# Antibody variants against an XRE family regulator

The target is an XRE family transcriptional regulator from the Terrabacteria group, possibly a single domain of the protein.

Target sequence: MARISSPASEHIGARITAVRKSQHMTVDQLGVASRIDSSNIRSYESGRALMSLPSLVRIAEALGVEAGQLLDGVTSQMFGR

The binder is an antibody Fv, starting from: VH: QVQLVQSGAEVKKPGSSVKVSCKASGGTLLDYAVSWVRQAPGQGLEWMGGIIRLLGAINYAQKFQGRVTITADESTSTAYMELSSLRSEDTAVYYCARSDDRYQLGSFDYWGRGTLVTVSS VL: DIQMTQSPSTLSASVGDRVTITCRASEGFSFELAWYQQKPGKAPKLLIYKTSTLQSGVPSRFSGSRSGTEFTLTISSLQPDDFATYYCQQSGFSGVTFGGGTKVEIK

Co-folded model of the target and the binder:
């Protein structure tokens, strides 16, 4: 788990929140389905931390979307370079 | 091999209710997401609702909200679907379907043979 | 609820033809999609799940793909056993939506 707040982490987090809420899924339910602690889910959704690639894939599977859809609109510049 | 067994055909009057049961051979049905799907004669497939027991979730299609109730008996690993206030357009074959998914409704690997419910006066 | 627009509603084809059936999702996120085959008087049979994964026992002439919100079922060389009605299905945590179906008939 990368603990980097950036425009990218905020963007990815917001997309996770949008997909989760569109399905009326709670953070705790997403945590169970993805096998990730709810506190970490909250950190990813808020953009305070950026998840690892394995965690991104598990979250995407739990949400029923492809992982690339959670990255839509992300550019390298959003990581501050 | 998993087989889903549903209760038998029913003839119902308008305004009444019907309750259809679904059970898996081997008793593991409720470890997976279970859905109810109906098909009126000559028509397409219509999802009515489903249960994801491991997440404590029961969800209904908007069209059936308020008329459909999905329940489960964990001791017998049996799922039920009850449709109330029946109308003639509710005449259909009612399927239970199970995915291999534990945390999503998923795709339906296993289907019951269907229960014909006929609503006529 | 997410809408699934399936086309065409009816398709006439001959044995050996390449057949393509399309489903389009109404929203910007594409949830897990499956394809089913159904013959009269029978329950549907799962062909493809997670967009492109072939269910065990399904012939390799069936394939699935996605471009954006558009999903495609392809039968590379139609066989007599393939004349049936096909449905797409999108599913997630909160709901499931079927496409309207495509009846594949003998030309």
């Amino acid at each position: 788990m990368a603990r980097i707040s950036s425009p990218a982490s905020e963007h990815i987090g917001a997309r996770i929140t949008a997909v989760r809420k569109s399905q009326h899924m709670t953070v705790d339910q997403l945590g169970v389905a993805s096998r990730i602690d709810s506190s970490n889910i909250r950190s990813y959704e808020s953009g305070r931390a950026l998840m690892s690639l394995p965690s991104l894939v598990r979250i995407a599977e739990a949400l029923g979307v492809e992982a690339g859809q959670l990255l839509d609109g992300v550019t390298s510049q959003m990581f501050g370079r | 091999q998993v087989q889903l067994v549903q209760s038998g055909a029913e003839v119902k009057k308008p305004g009444s209710s019907v309750k259809v049961s679904c059970k898996a051979s081997g008793g593991t049905l409720l470890d997976y997401a279970v859905s109810w799907v109906r098909q009126a004669p000559g028509q397409g497939l219509e999802w009515m609702g489903g249960i994801i027991r491991l997440l404590g979730a029961i969800n209904y299609a908007q069209k059936f909200q308020g008329r459909v109730t999905i329940t489960a008996d964990e001791s017998t690993s049996t799922a039920y679907m009850e449709l109330s206030s029946l109308r003639s357009e509710d005449t259909a074959v009612y399927y239970c379907a199970r995915s291999d998914d534990r945390y999503q409704l998923g795709s339906f690997d296993y289907w019951g043979r269907g229960t014909l419910v006929t609503v006529s006066s | 609820d997410i809408q699934m627009t399936q086309s065409p509603s009816t398709l006439s084809a001959s044995v050996g033809d390449r057949v393509t059936i399309t489903c389009r999702a109404s929203e910007g996120f594409s949830f897990e999609l499956a394809w089913y085959q159904q013959k009269p008087g029978k329950a549907p049979k799962l062909l493809i799940y997670k967009t492109s994964t072939l269910q065990s026992g399904v012939p390799s002439r069936f394939s699935g793909s996605r471009s954006g919100t558009e999903f495609t079922l392809t039968i590379s060389s139609l066989q007599p056993d393939d004349f049936a009605t096909y449905y797409c299905q999108q599913s997630g945590f909160s709901g499931v939506t079927f496409g309207g179906g495509t009846k594949v008939e003998i030309k």

The site is mostly helical, running across target R15, V19 and Q23, through M25 to Q29, V32 and A33, and over to A62 and V65. Binder residues carry H: for the heavy chain or L: for the light chain, and target residues have no prefix. Numbering is sequential along each chain. All structures, and all verdicts on whether binding rises, falls or holds, are computed rather than measured.

## CDR-L3 and the heavy-chain loops

The first variant is L:G92S, at a CDR-L3 glycine that only grazes Q23. Next to the starting design, it is predicted to bind better. The serine rests against Q23, and neighboring L:F93 gains contact with H24. A small side chain probably fills space and steadies a loop that glycine leaves flexible. The mutation is carried forward.

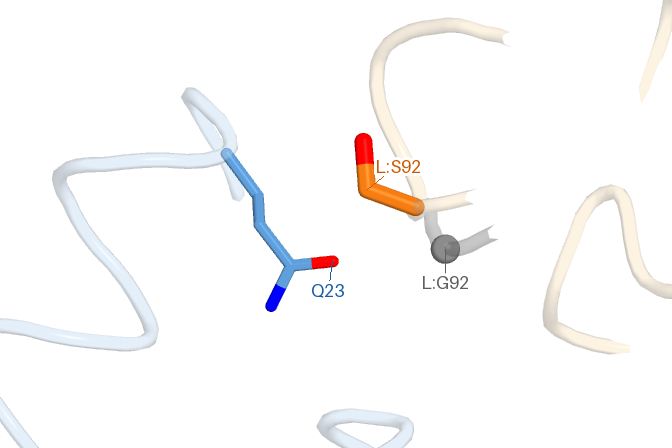
L:G92S beside target Q23, with the old side chain in gray, the new one in orange and target residues in blue. Dashes in these pictures mark polar contacts in a single prediction; a bond that most other predictions lack is treated as absent in the text.

H:L55N/H:Y103P changes two contact residues. H:L55 lies against Q29 and V32, with a backbone hydrogen bond to Q29, and H:Y103 touches A33. The variant is predicted to bind far less strongly than the best design so far, and it cannot be placed reliably on the target. Asparagine gives up nonpolar surface and proline restricts the backbone, so either could be responsible.

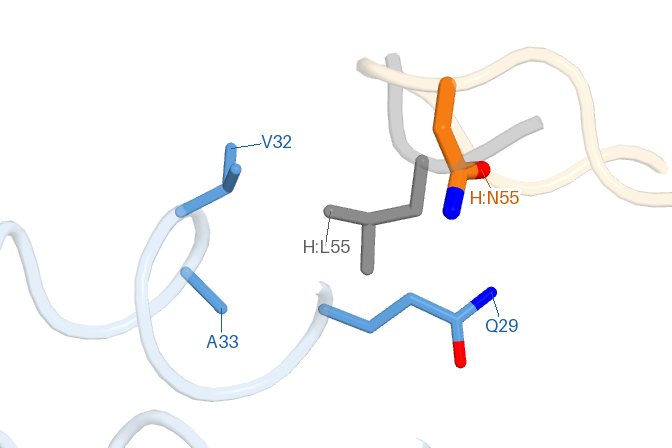
H:L55N laid onto the earlier design's pose, with target Q29, V32 and A33.

H:Y103W/H:L93T is not confined to one chain: its substitutions are H:Y103W and L:F93T. The first enlarges the ring at A33, and the second replaces a phenylalanine that spans Q23, H24, M25 and Q29 and hydrogen-bonds to Q23 through its backbone. Together they greatly impair predicted binding, and the complex becomes uncertain. Threonine probably cannot cover so broad a patch, though the bulkier tryptophan may also fit poorly.

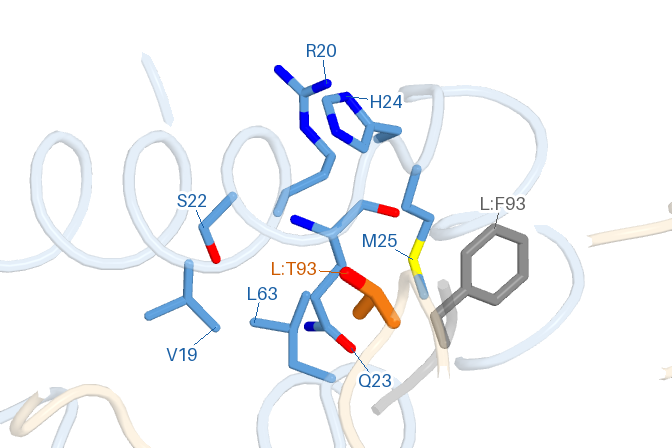
L:F93T laid onto the earlier design's pose, with target residues including Q23, H24 and M25.

In H:L54I/H:Y103I, isoleucine replaces both a leucine with no steady target contact and the tyrosine at A33. The computed verdict is a much worse binder, with no dependable placement. Branching close to the backbone may disturb either loop, and the effects cannot be separated.

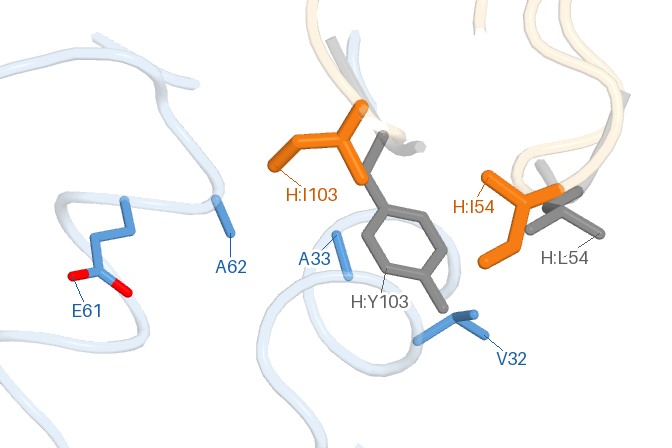
H:L54I/H:Y103I laid onto the earlier design's pose, with target V32, A33, E61 and A62.

## CDR-L1 and the surrounding loops

L:S30R lengthens a residue whose backbone hydrogen-bonds to Q69. Next to the best design so far, this variant is predicted to bind better. The bond remains, and arginine now also lies against Q69. The gain plausibly comes from the reach of the side chain, since no salt bridge appears. It joins L:G92S in the design.

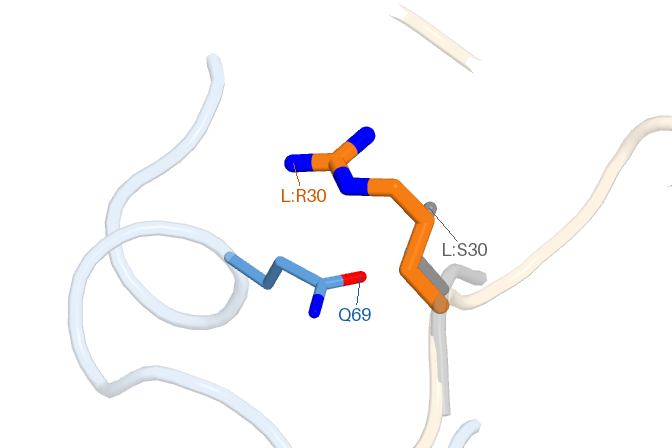
L:S30R beside target Q69.

H:L54N makes a CDR-H2 leucine polar, at a position with no steady target contact. The modelled variant binds far less strongly than the best design so far. Asparagine brushes V32, while L:R30 loses its bond to Q69 and L:F31 loses V19 and Q23. These distant losses suggest a shift of the whole Fv, which the local contacts do not explain.

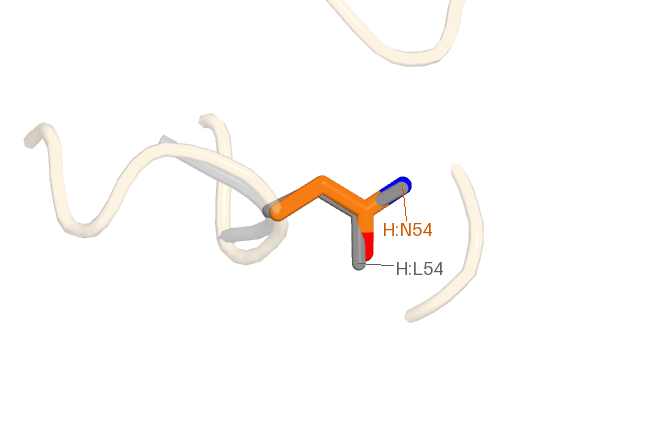
H:L54N, with no target residue close enough to be drawn.

L:F31G removes the ring that sits against V19, Q23 and V65. It severely impairs predicted binding. Glycine makes no steady contact, and L:F29 loses A18 and V19. H:Q104 reaches G64, and L:R30 forms a salt bridge with D72 but also approaches the like charge of R15. The ring appears to anchor CDR-L1 in a way these new contacts cannot replace.

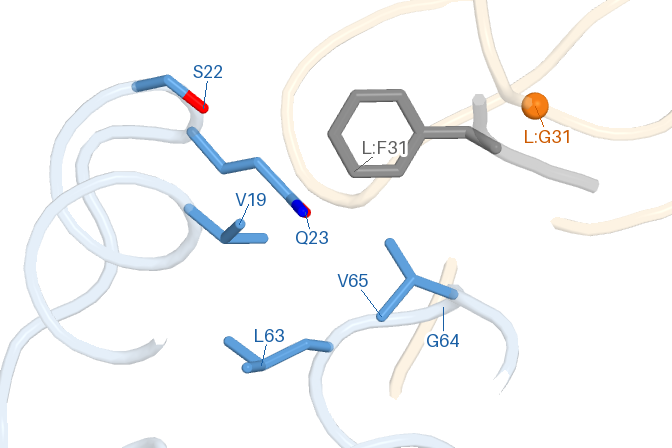
L:F31G with target residues including V19, Q23 and V65.

H:F108L shrinks a CDR-H3 residue that does not steadily touch the target. By prediction, this is probably a neutral change. Leucine also stays clear of the target and presumably preserves enough nonpolar bulk within the Fv. The phenylalanine is kept.

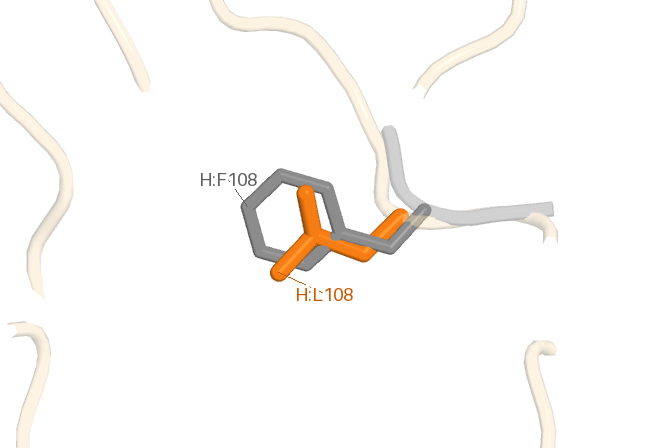
H:F108L, with no target residue close enough to be drawn.

## CDR-H3 and CDR-L3

H:Y103V/H:Q104Y replaces the tyrosine at A33 and the glutamine that hydrogen-bonds to the backbone of A62. Next to the best design so far, the variant is predicted to bind far worse, and its position on the target is unresolved. Moving the ring one place along may sacrifice both the fit at A33 and an amide suited to exposed backbone.

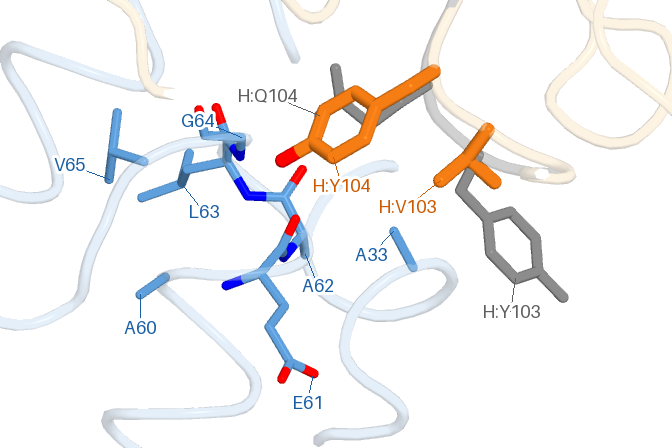
H:Y103V/H:Q104Y laid onto the earlier design's pose, with target residues including A33, A62, L63 and G64.

L:S91G removes a CDR-L3 side chain with no steady target contact. The variant is computed to bind less strongly than the best design so far. Glycine makes no contact either, but L:F29 loses A18, L:F31 loses V19 and L:R30 loses its bond to Q69. The serine may help hold the light-chain loops in shape.

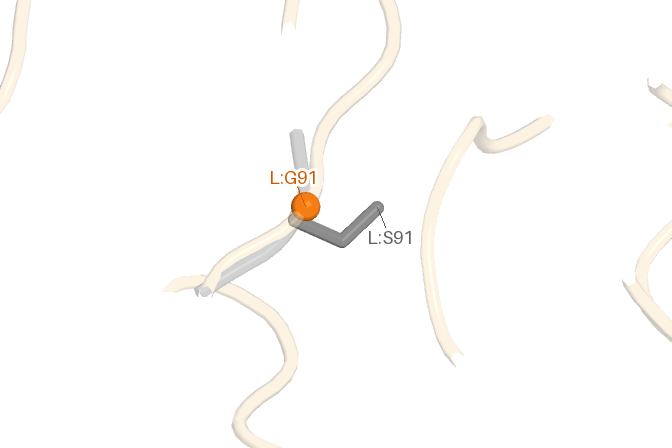
L:S91G, with no target residue close enough to be drawn.

H:Y103F/L:F93L removes the hydroxyl from the tyrosine at A33 and puts leucine in place of the ring over Q23, H24, M25 and Q29. The pair sharply impairs predicted binding, leaving no trustworthy model of the complex. Both substitutions are conservative, which suggests that at least one of these positions needs more than hydrophobicity.

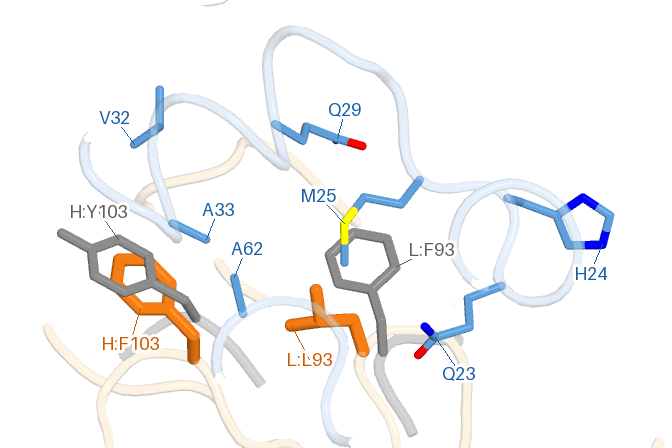
H:Y103F/L:F93L laid onto the earlier design's pose, with target Q23, H24, M25, Q29, V32, A33 and A62.

H:Y103N changes the tyrosine at A33 on its own. The computed verdict is a much worse binder. Asparagine still touches A33 and adds a hydrogen bond to its backbone, and L:F31 picks up E66. However, H:L55 no longer lies against Q29, L:F29 loses A18 and L:R30 loses its bond to Q69. The tyrosine's particular shape may set how the Fv sits, which would also fit the paired variants at this position.

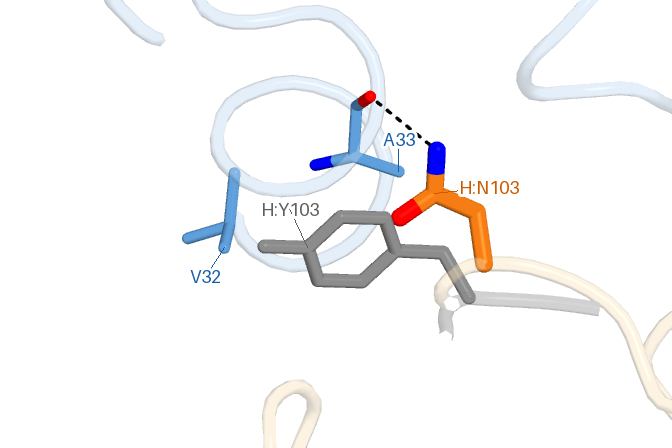
H:Y103N beside target V32 and A33.

## The light-chain phenylalanines

L:F31K puts a flexible, charged side chain in place of the ring against V19, Q23 and V65. Next to the best design so far, it is predicted to bind worse. Lysine lies along G64, V65 and E66 and hydrogen-bonds to the backbone of V65, and H:Q104 gains G64. L:F29 loses A18 and takes over the backbone bond to Q69, which L:R30 no longer touches. Leaving nonpolar V19 probably costs more than the new contacts return.

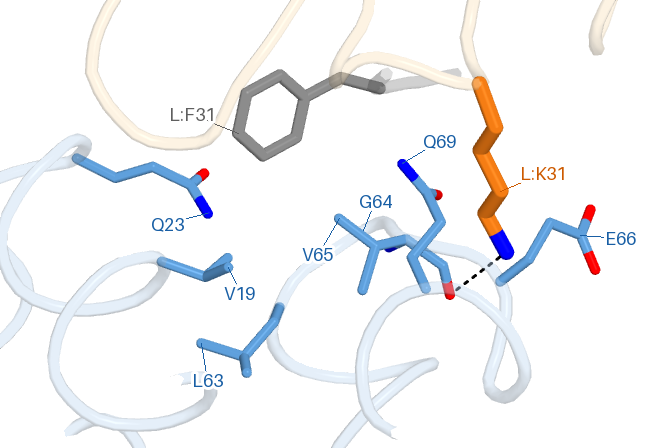
L:F31K with target residues including V19, Q23, G64, V65 and E66.

L:F31Y adds only a hydroxyl to the same ring. The modelled variant binds less strongly than the best design so far. Tyrosine hydrogen-bonds to S22 and keeps Q23, but loses V19 and V65. As with glycine and lysine, the likely cost is the failure to bridge the two valines.

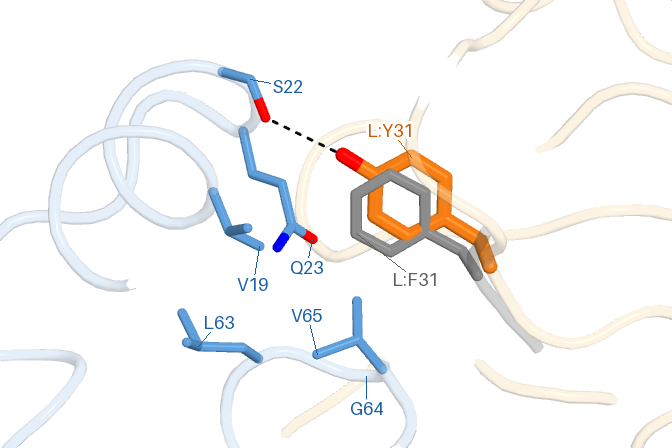
L:F31Y with target residues including V19, S22, Q23 and V65.

L:F29D/L:F93K puts charges in place of two rings, one against A18, V19 and S22, the other over Q23, H24, M25 and Q29. This greatly impairs predicted binding, and no reliable placement emerges. Burying charge against these largely uncharged patches is probably costly, though neither mutation is tested alone.

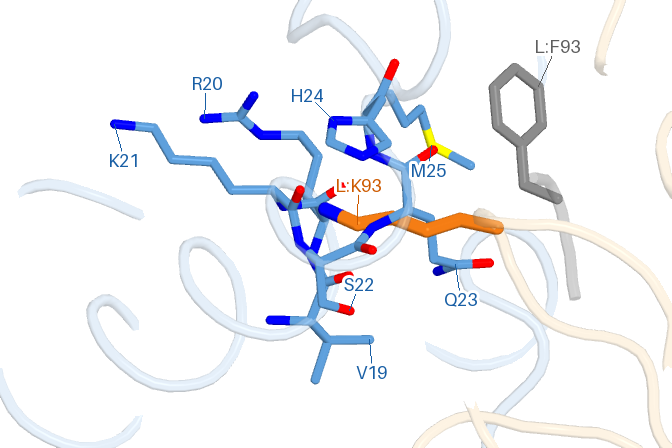
L:F93K laid onto the earlier design's pose, with target residues including Q23, H24 and M25.

## The edges of the interface

H:D101N/H:D109Q turns two CDR-H3 aspartates, neither in steady contact with the target, into neutral amides. By prediction, this is probably a better binder. The new residues also stay off the target, but H:Q104 gains hydrogen bonds to Q23 and the backbone of L63, along with contact with G64. Removing the charges may let the loop settle closer to the site. Neither mutation can be credited alone, and both are carried forward.

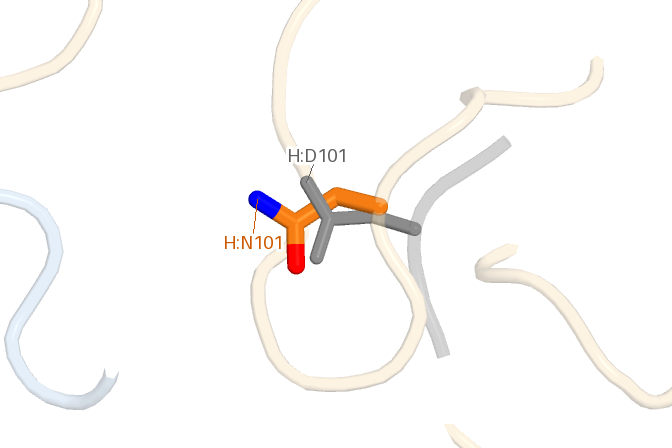
H:D101N, with no target residue close enough to be drawn.

H:L54I/L:S92H changes a leucine that now skims V32 and the serine against Q23. Next to the best design so far, the variant is predicted to bind far worse. Both positions keep their contacts and L:S94 gains a hydrogen bond to the backbone of Q23, but L:F29 loses A18 and L:R30 loses its bond to Q69. Histidine may crowd the light chain, although isoleucine could equally be responsible.

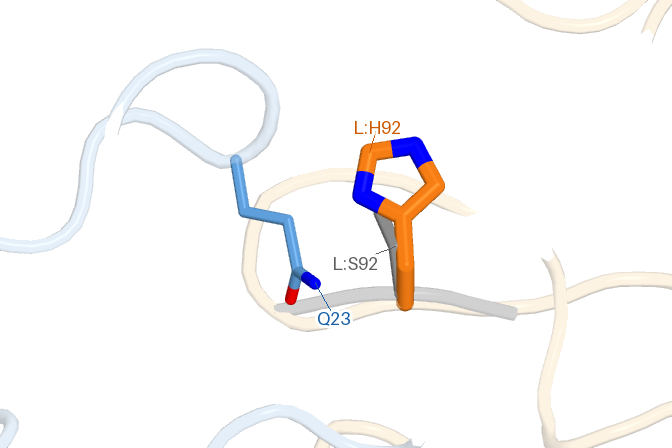
L:S92H beside target Q23.

H:L54N returns, now in the design with the neutralized CDR-H3, where the leucine just reaches V32. The variant is computed to bind about as strongly as the best design so far. Asparagine touches V32 just as lightly, and L:F29 gains S22. The same mutation was costly earlier, so its effect seems to depend on the rest of the binder, perhaps on how firmly H:Q104 is seated. The leucine is kept.

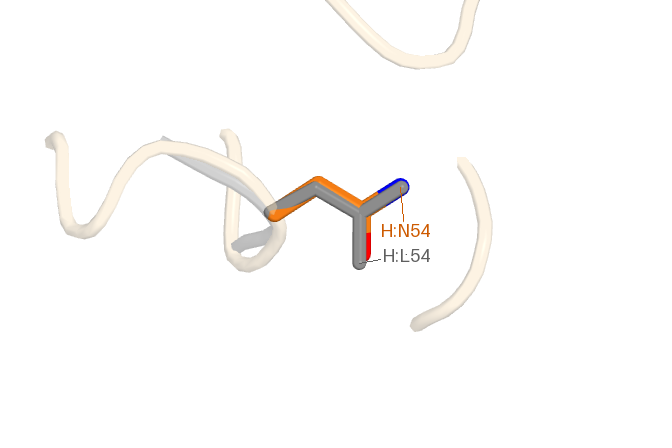
H:L54N in the later design, with no target residue close enough to be drawn.

## The assembled interface

The best design overall is L:S30R/L:G92S/H:D101N/H:D109Q. It is predicted to bind far better than the starting design, and its modelled interface is moderately confident.

Final sequence: VH: QVQLVQSGAEVKKPGSSVKVSCKASGGTLLDYAVSWVRQAPGQGLEWMGGIIRLLGAINYAQKFQGRVTITADESTSTAYMELSSLRSEDTAVYYCARSDNRYQLGSFQYWGRGTLVTVSS VL: DIQMTQSPSTLSASVGDRVTITCRASEGFRFELAWYQQKPGKAPKLLIYKTSTLQSGVPSRFSGSRSGTEFTLTISSLQPDDFATYYCQQSSFSGVTFGGGTKVEIK

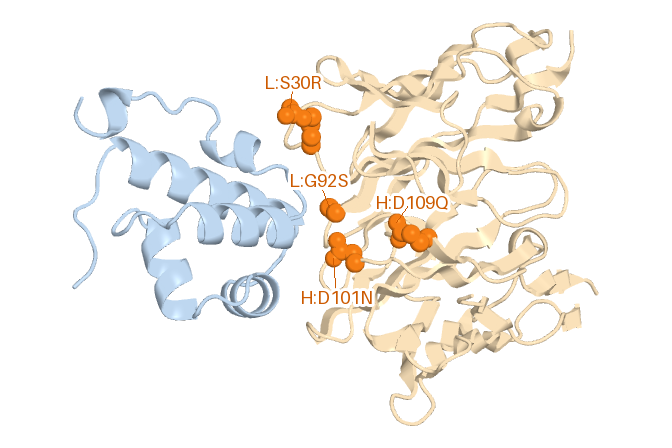
The final complex, with the target in pale blue, the binder in pale orange and the side chains that differ from the start as orange spheres.

The predictions favor phenylalanine at L:31, bridging V19 and V65 beside Q23, and tyrosine at H:103 against A33. They also support keeping L:F29 on A18 and V19, L:F93 across Q23 to Q29, and H:L55 on Q29, V32 and A33, although these were changed only in pairs. Around this aromatic and nonpolar core, they favor a long arginine at L:30 along Q69, small serines at L:91 and L:92, and glutamine at H:104 bonding to Q23 and the backbone of A62 and L63. Neutral amides at H:101 and H:109 are favored as a pair.

The changes to avoid, on these predictions, are shrinking the contact rings or making them polar or charged, and introducing glycine at L:91. A new hydrogen bond or salt bridge does not appear to repay the loss of contacts that seat CDR-L1 on A18, V19 and Q69.